Designing a minibinder for phosphoglycolate phosphatase

The target is phosphoglycolate phosphatase from Bdellovibrionota.

Target sequence: MKKYIVFDCDGTLVDTSQLRYALYPGIKELLISLSADSLIYVWTARDRRSTLRILDELKILALFEQICTVDDALPKPHISGLQEMVGDFKKSQICVIGDTSNDILGAKNFGVKSVAASWNPSVNAVVMKEAGADFIALKPQDCLEWLTKNIC

Starting binder: MPFELPPEERREFYRKDFRFVQLLFRIEDGRATPADRAEAERLVEELEAAGAGVPEYQRGIFRAFLDDPAAFD

Backbone model:
């Protein structure tokens, strides 16, 4: 069964706290591993042009099936972006990964599971749990293992 | 306005769109070869031909490039 995994960009895939933006450790490996049996997506509060440039410079743009930005749909936690990207699929096959409560609330509003990206040190696990995160992932590898067991 | 393309055509559209955007960045950065520009010109024609099946917002950059490619140099 194919999985449909929706990632936030800033603070989840991309560490924007540095002068030069970089992927968090383990993200490239996570995305490559998921690509074997999943379609992967970006759902971001960033504008389209800067999102595409950052993902291109970090050499992961081509991995994504679709990217939804604030230029494409109403912002999180409104579900219009998720509906556009993954609305045709079974909700049990979909998971949202993010570092803010808007990601978790958006997933809840859409009726799908979510993972808090706690590999970002700014993430407050208590806040994310209270927002309804189904799993708190300390490392991208933990997220991969959880998705494998829980999304089908 | 949502996508009106079938999923398979939508996937192909995004592959072309992402490639076109990569070529645009090369043009803007002064790194594009003549082959890169020729490929960008072919891709933008294909992307625009998808027409009303694509949200109006995404077609704006295609039209801008078609109308004035030199503005992206």
């Amino acid at each position: 069964m194919k999985k449909y995994i929706v990632f936030d960009c800033d603070g989840t895939l991309v560490d924007t706290s540095q002068l030069r933006y970089a992927l968090y450790p383990g993200i490239k490996e996570l995305l490559i591993s998921l690509s074997a049996d999943s379609l992967i997506y970006v759902w971001t509060a960033r504008d389209r042009r800067s999102t595409l440039r950052i993902l291109d410079e970090l050499k992961i743009l081509a991995l994504f099936e679709q990217i939804c930005t604030v230029d494409d749909a109403l912002p999180k936690p409104h579900i219009s972006g998720l509906q556009e990207m993954v609305g045709d699929f079974k909700k049990s096959q979909i998971c949202v990964i993010g570092d803010t409560s808007n990601d978790i609330l958006g997933a809840k509003n859409f009726g799908v599971k979510s993972v808090a990206a706690s590999w970002n040190p700014s993430v407050n696990a208590v806040v994310m749990k209270e927002a309804g995160a189904d799993f708190i992932a300390l490392k991208p590898q933990d997220c991969l293992e959880w998705l494998t067991k829980n999304i089908c | 306005m949502p996508f009106e393309l079938p999923p398979e055509e939508r996937r192909e559209f995004y592959r072309k769109d992402f490639r076109f955007v990569q070529l645009l960045f090369r043009i803007e950065d002064g790194r594009a070869t003549p082959a890169d520009r020729a490929e960008a010109e072919r891709l933008v024609e294909e992307l625009e031909a998808a027409g009303a099946g694509v949200p109006e917002y995404q077609r704006g950059i295609f039209r801008a490039f078609l109308d004035d490619p030199a503005a992206f140099d």

All structures and outcomes described here are computed predictions, and none has been measured in an experiment.

1. With Q22T and F25L in the binder, the target is predicted to be engaged far worse than by the starting design, our first incumbent. Q22 originally hydrogen-bonds to target D56, and F25 rests against target L52, R53 and D56. The variant has no reliable placement. Both new side chains are smaller and may fall short of their partners.

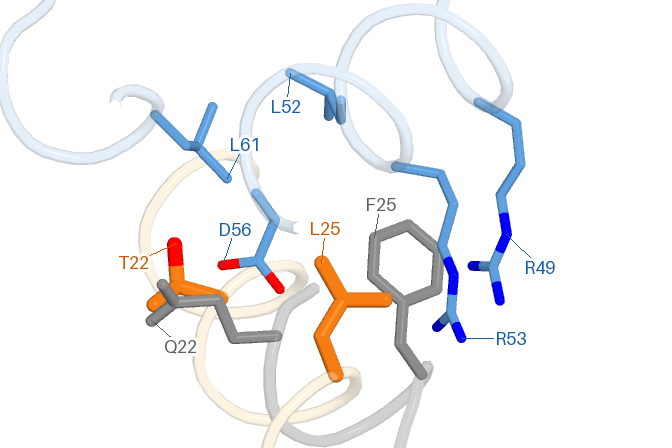
Q22T and F25L near target R49, L52, R53, D56 and L61, with old side chains gray, new ones orange and target residues blue. The close-ups each come from a single predicted structure, whose polar contacts are dashed; the text goes by what most predictions agree on, which may be fewer bonds.

2. Owing to F3Y and R10Q, the modelled complex weakens greatly. In the incumbent, F3 lies against target E84, while R10 only grazes target E84 and D88. Removing a positive charge near two carboxylates could be costly, but no dependable bound structure emerges to support that reading.

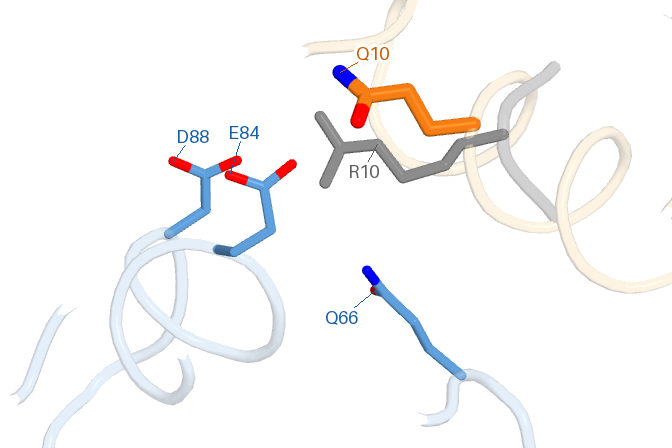
R10Q near target Q66, E84 and D88.

3. The predicted effect of R11K and F18A is much weaker binding. R11 forms a salt bridge with target E65, and F18 covers target L61, Q66 and I67. The variant cannot be positioned with confidence. Lysine keeps the charge whereas alanine removes an entire ring, so F18A is the more natural suspect.

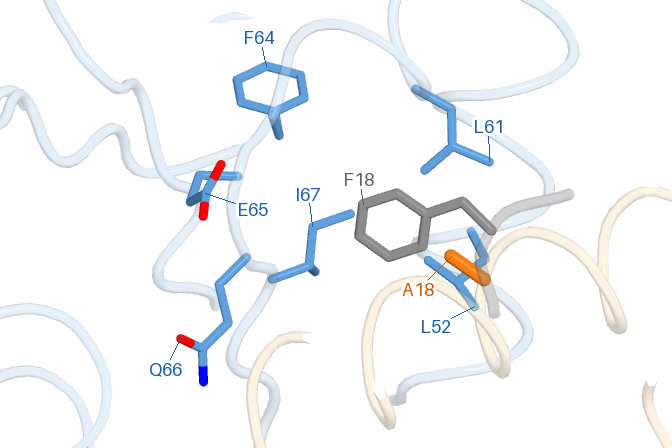
F18A near target L52, L61, Q66 and I67.

4. For the P7L and F18Y variant, predicted affinity improves greatly. P7 has no stable partner, but L7 reaches target F89. Y18 keeps the old ring's contacts, adds target L52 and hydrogen-bonds to the backbone of target I67. Tyrosine plausibly suits a nonpolar patch with an available backbone group, although either replacement could supply the gain. Both pass into the new incumbent.

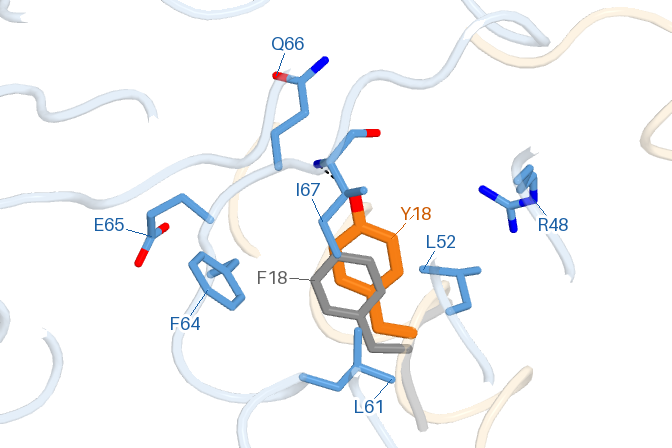
F18Y near target L52, L61, Q66 and I67.

5. Next come Y18F and D29Y, and predicted binding falls far below the incumbent's, with no trustworthy bound arrangement. Phenylalanine lacks the hydroxyl for the bond to target I67, and tyrosine cannot reproduce D29's salt bridge with target R53. Since the starting design has a defined interface with F18, the missing hydroxyl is unlikely to explain everything.

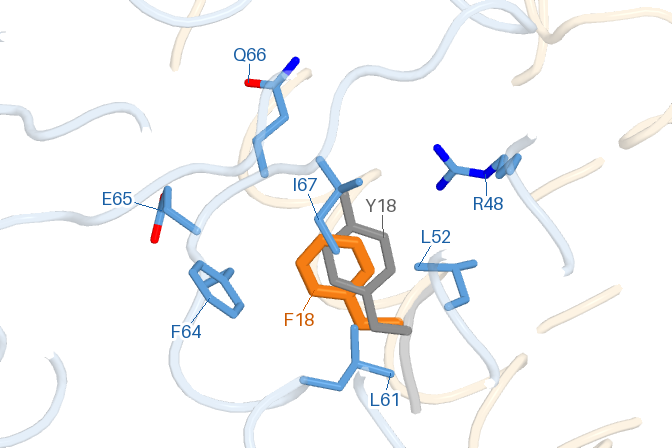
Y18F near target L52, L61, Q66 and I67.

6. Carrying Y18Q and F72I, the binder is expected to bind much less readily. Q18 touches target L61 and bonds to its backbone, but gives up target L52, Q66 and I67. Binder R11 also shifts from target E65 to D88. Position 72 loses only a faint contact with target R49, so the missing ring at 18 probably matters more.

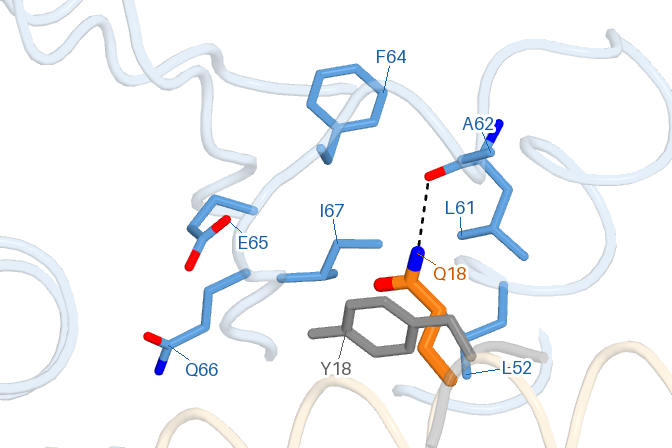
Y18Q near target L52, L61, Q66 and I67.

7. With F3H and F72E in place, the target is engaged about as well as by the incumbent, according to the prediction. H3 turns a glancing contact with target E84 into a hydrogen bond, while E72 loses the light touch on target R49. A new hydrogen bond need not bring a net gain, perhaps because exposed groups already bond to water. Neither replacement is kept.

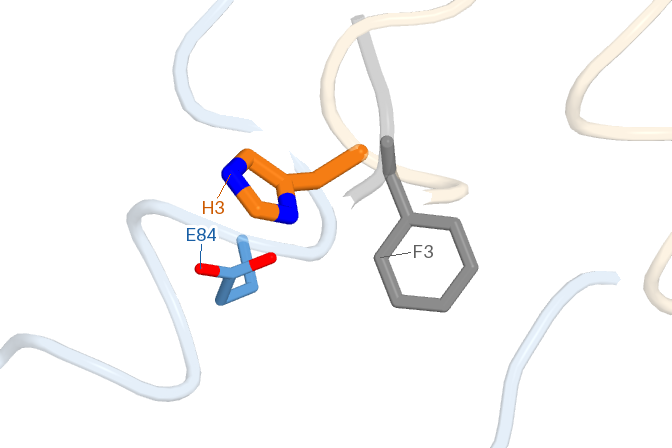
F3H beside target E84.

8. After F3V and Y14R, the modelled complex stays about as strong as before. V3 has no lasting contact. R14 still leans on target Q66, but trades tyrosine's hydrogen bond there for a salt bridge and a backbone bond with target E65. Binder R10 loses its bridge to target D88. These exchanges may roughly cancel, and the incumbent stands.

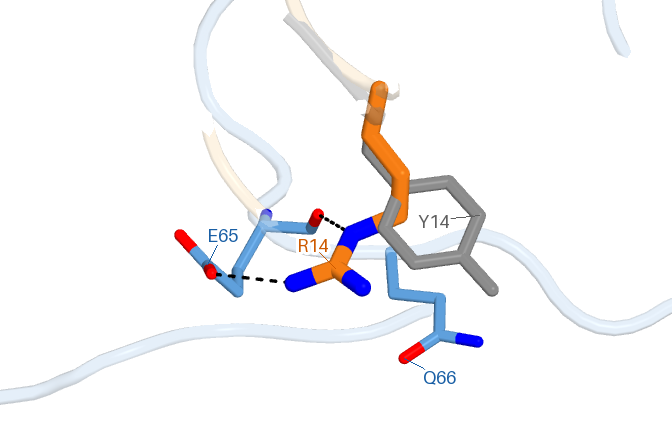
Y14R beside target E65 and Q66.

9. The expected effect of F3W and D29E is far weaker binding. W3 skims target E84 just as phenylalanine does, and E29 preserves the salt bridge to target R53. The longer acid does approach target E57, which could repel it, but the contacts scarcely account for so large a loss.

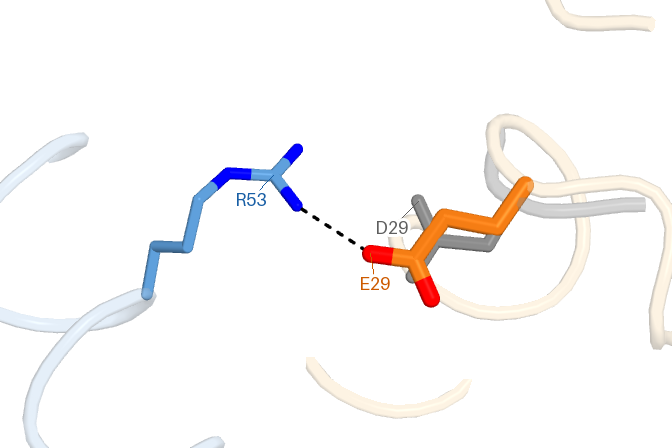
D29E beside target R53.

10. For the Y18I and Q22K variant, computed affinity declines sharply. K22 replaces the hydrogen bond to target D56 with a salt bridge, a chemically reasonable match. I18, however, retains only target L61 out of tyrosine's partners and loses the backbone bond. A short, branched side chain apparently cannot span this patch.

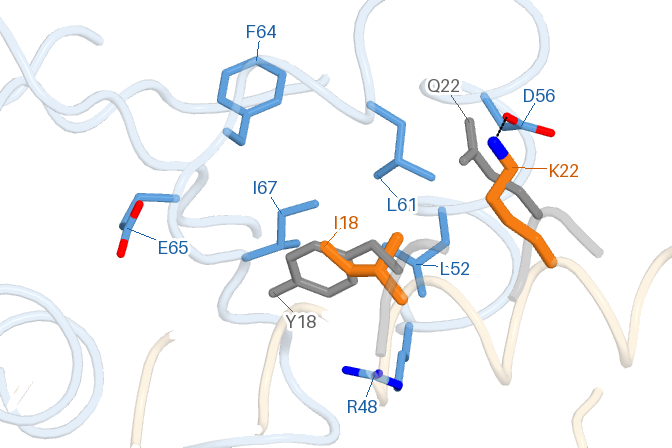
Y18I and Q22K near target L52, D56, L61 and I67.

11. The replacements D17Y and V21A improve predicted binding. Y17 lies against target R48 where aspartate made a salt bridge, and A21 retains little of valine's contact with target L52. The binder's tail also engages: F72 meets target L52, while the backbones of P69 and D73 bond to target R49 and R48, respectively. These added contacts may explain the gain, and the variant becomes the incumbent.

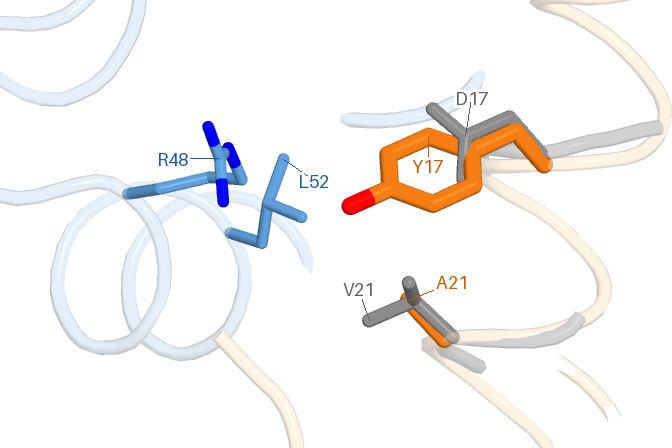
D17Y and V21A near target R48 and L52.

12. Given F3Y and Y17L, the binder is predicted to bind much as before, so the incumbent remains. Y3 sits more fully against target E84, and L17 lets go of target R48. Unless the effects offset each other, the ring at 17 is dispensable. Tolerance of F3Y here also points toward R10Q as the problem in step 2, albeit in a different background.

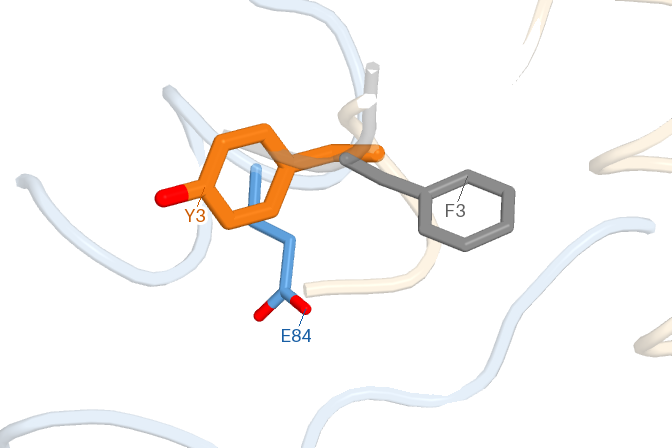
F3Y beside target E84.

13. With F25L and D73E in place, predicted engagement is far poorer than the incumbent's. L25 keeps target R53 but loses L52 and D56. E73 retains the backbone bond to target R48, yet loses the salt bridge and comes near the like-charged target D71. Both may contribute, though F25L has now accompanied a large loss with two different partners.

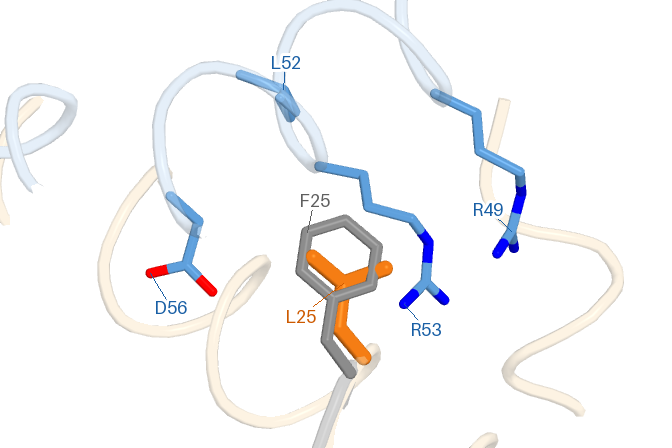
F25L near target R49, L52, R53 and D56.

14. Owing to A21V and D73S, the modelled complex strengthens. Valine restores nonpolar contact with target L52. S73 gives up the salt bridge to target R48 but keeps the backbone bond, which needs no particular side chain. Binder F72 now settles against target R48 and R49. This packing seemingly outweighs the loss of P69's bond and the approach of binder E56 to target D72. Both replacements join the incumbent.

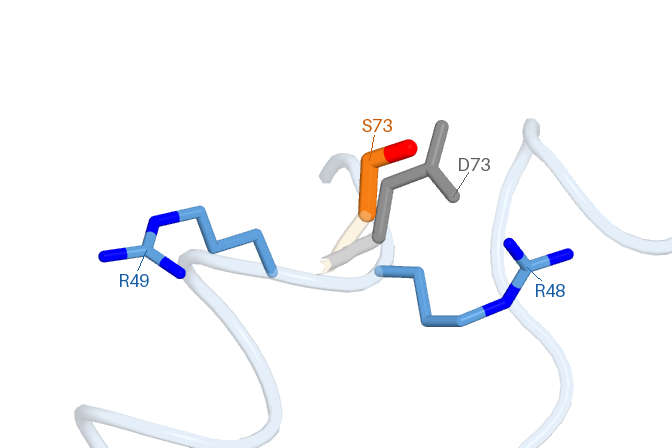
D73S near target R48 and R49.

15. The computed result of F25W and P69K is much weaker binding. W25 touches target R53 and D56 but misses L52, and K69 loses proline's marginal contact with target R49. Binder E28 also parts from target R53, and F72 from target R48. The bulkier ring may fit poorly, or removing proline may loosen the tail.

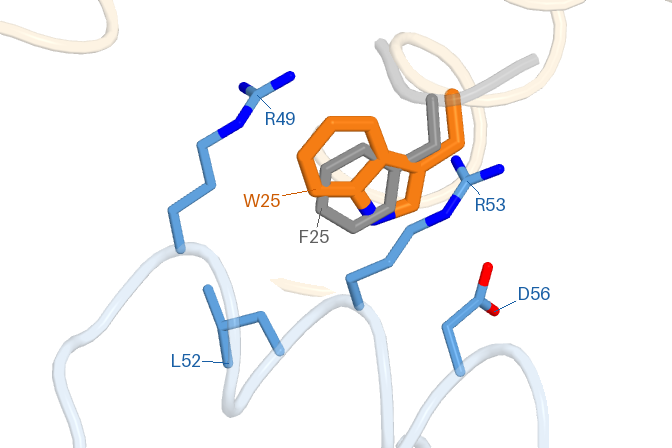
F25W near target R49, L52, R53 and D56.

16. For the Y18I and P55A variant, predicted affinity declines. Position 18 again keeps only target L61, while position 55 loses just a slight touch on target E84. Binder Y14 takes over bonding to the target I67 backbone but drops its bond to Q66, and binder L7 leaves target F89. As in step 10, isoleucine seems an inadequate substitute for the ring.

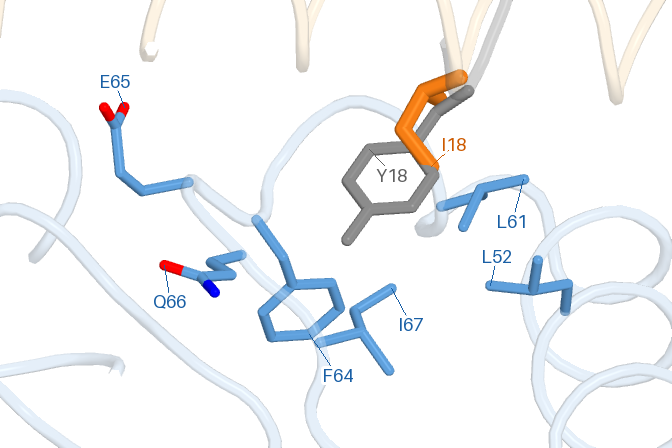
Y18I near target L52, L61, Q66 and I67.

17. With M1K and V21R, predicted binding is weaker than the incumbent's. Position 1 hardly reaches target E84 in either form. R21 still contacts target L52 but brings a positive charge near target R49, and binder F72 loses its packing against target R48 and R49. Repulsion and crowding are plausible causes.

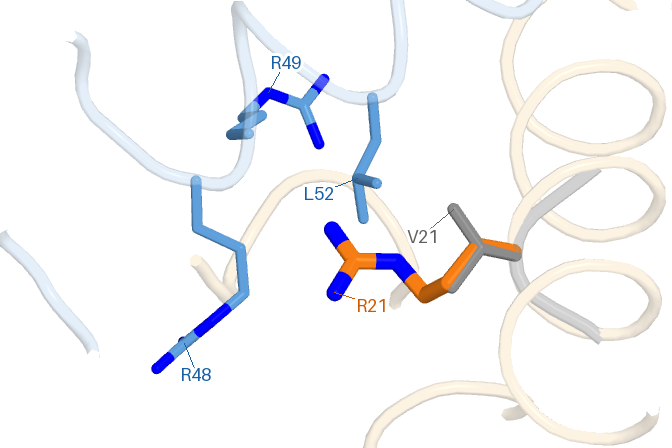
V21R near target R48, R49 and L52.

The best design overall comes from step 14. It differs from the start by P7L, D17Y, F18Y and D73S, and is predicted to bind far better, with a confidently modelled interface.

Final binder: MPFELPLEERREFYRKYYRFVQLLFRIEDGRATPADRAEAERLVEELEAAGAGVPEYQRGIFRAFLDDPAAFS

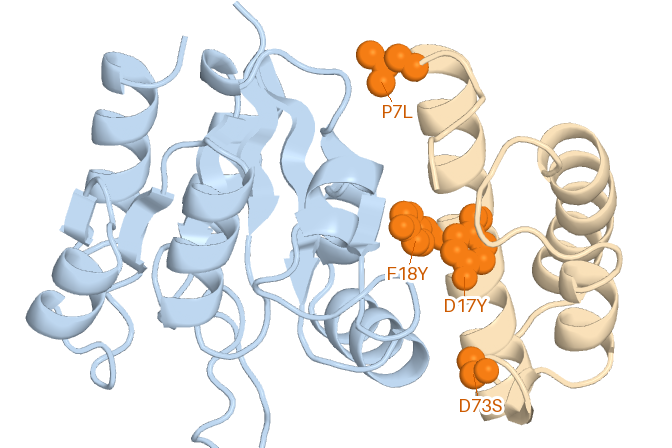
The final complex, with the target pale blue, the binder pale orange and side chains that differ from the start as orange spheres.

What does this target want? The predictions favor a helix that covers target L52, L61, Q66 and I67 with tyrosine at binder position 18, which also bonds to the I67 backbone. They favor phenylalanine at 25 and a compact nonpolar residue at 21, both beside target L52, and leucine at 7 against target F89. Because replacements come in pairs, each individual preference is an inference.

Around this core, the favored design matches polar partners: binder R10 with target D88, R11 with E65, Y14 with Q66, Q22 with D56, E28 with R49 and R53, and D29 with R53. In the binder's tail, F72 lies over target R48, R49 and L52, and S73 bonds to R48 through its backbone. Binder positions 3 and 17 appear more tolerant, and arginine can serve at 14. The predictions argue against losing the tyrosine at 18, putting leucine or tryptophan at 25, placing a positive charge at 21, and lengthening or removing the acid at 29.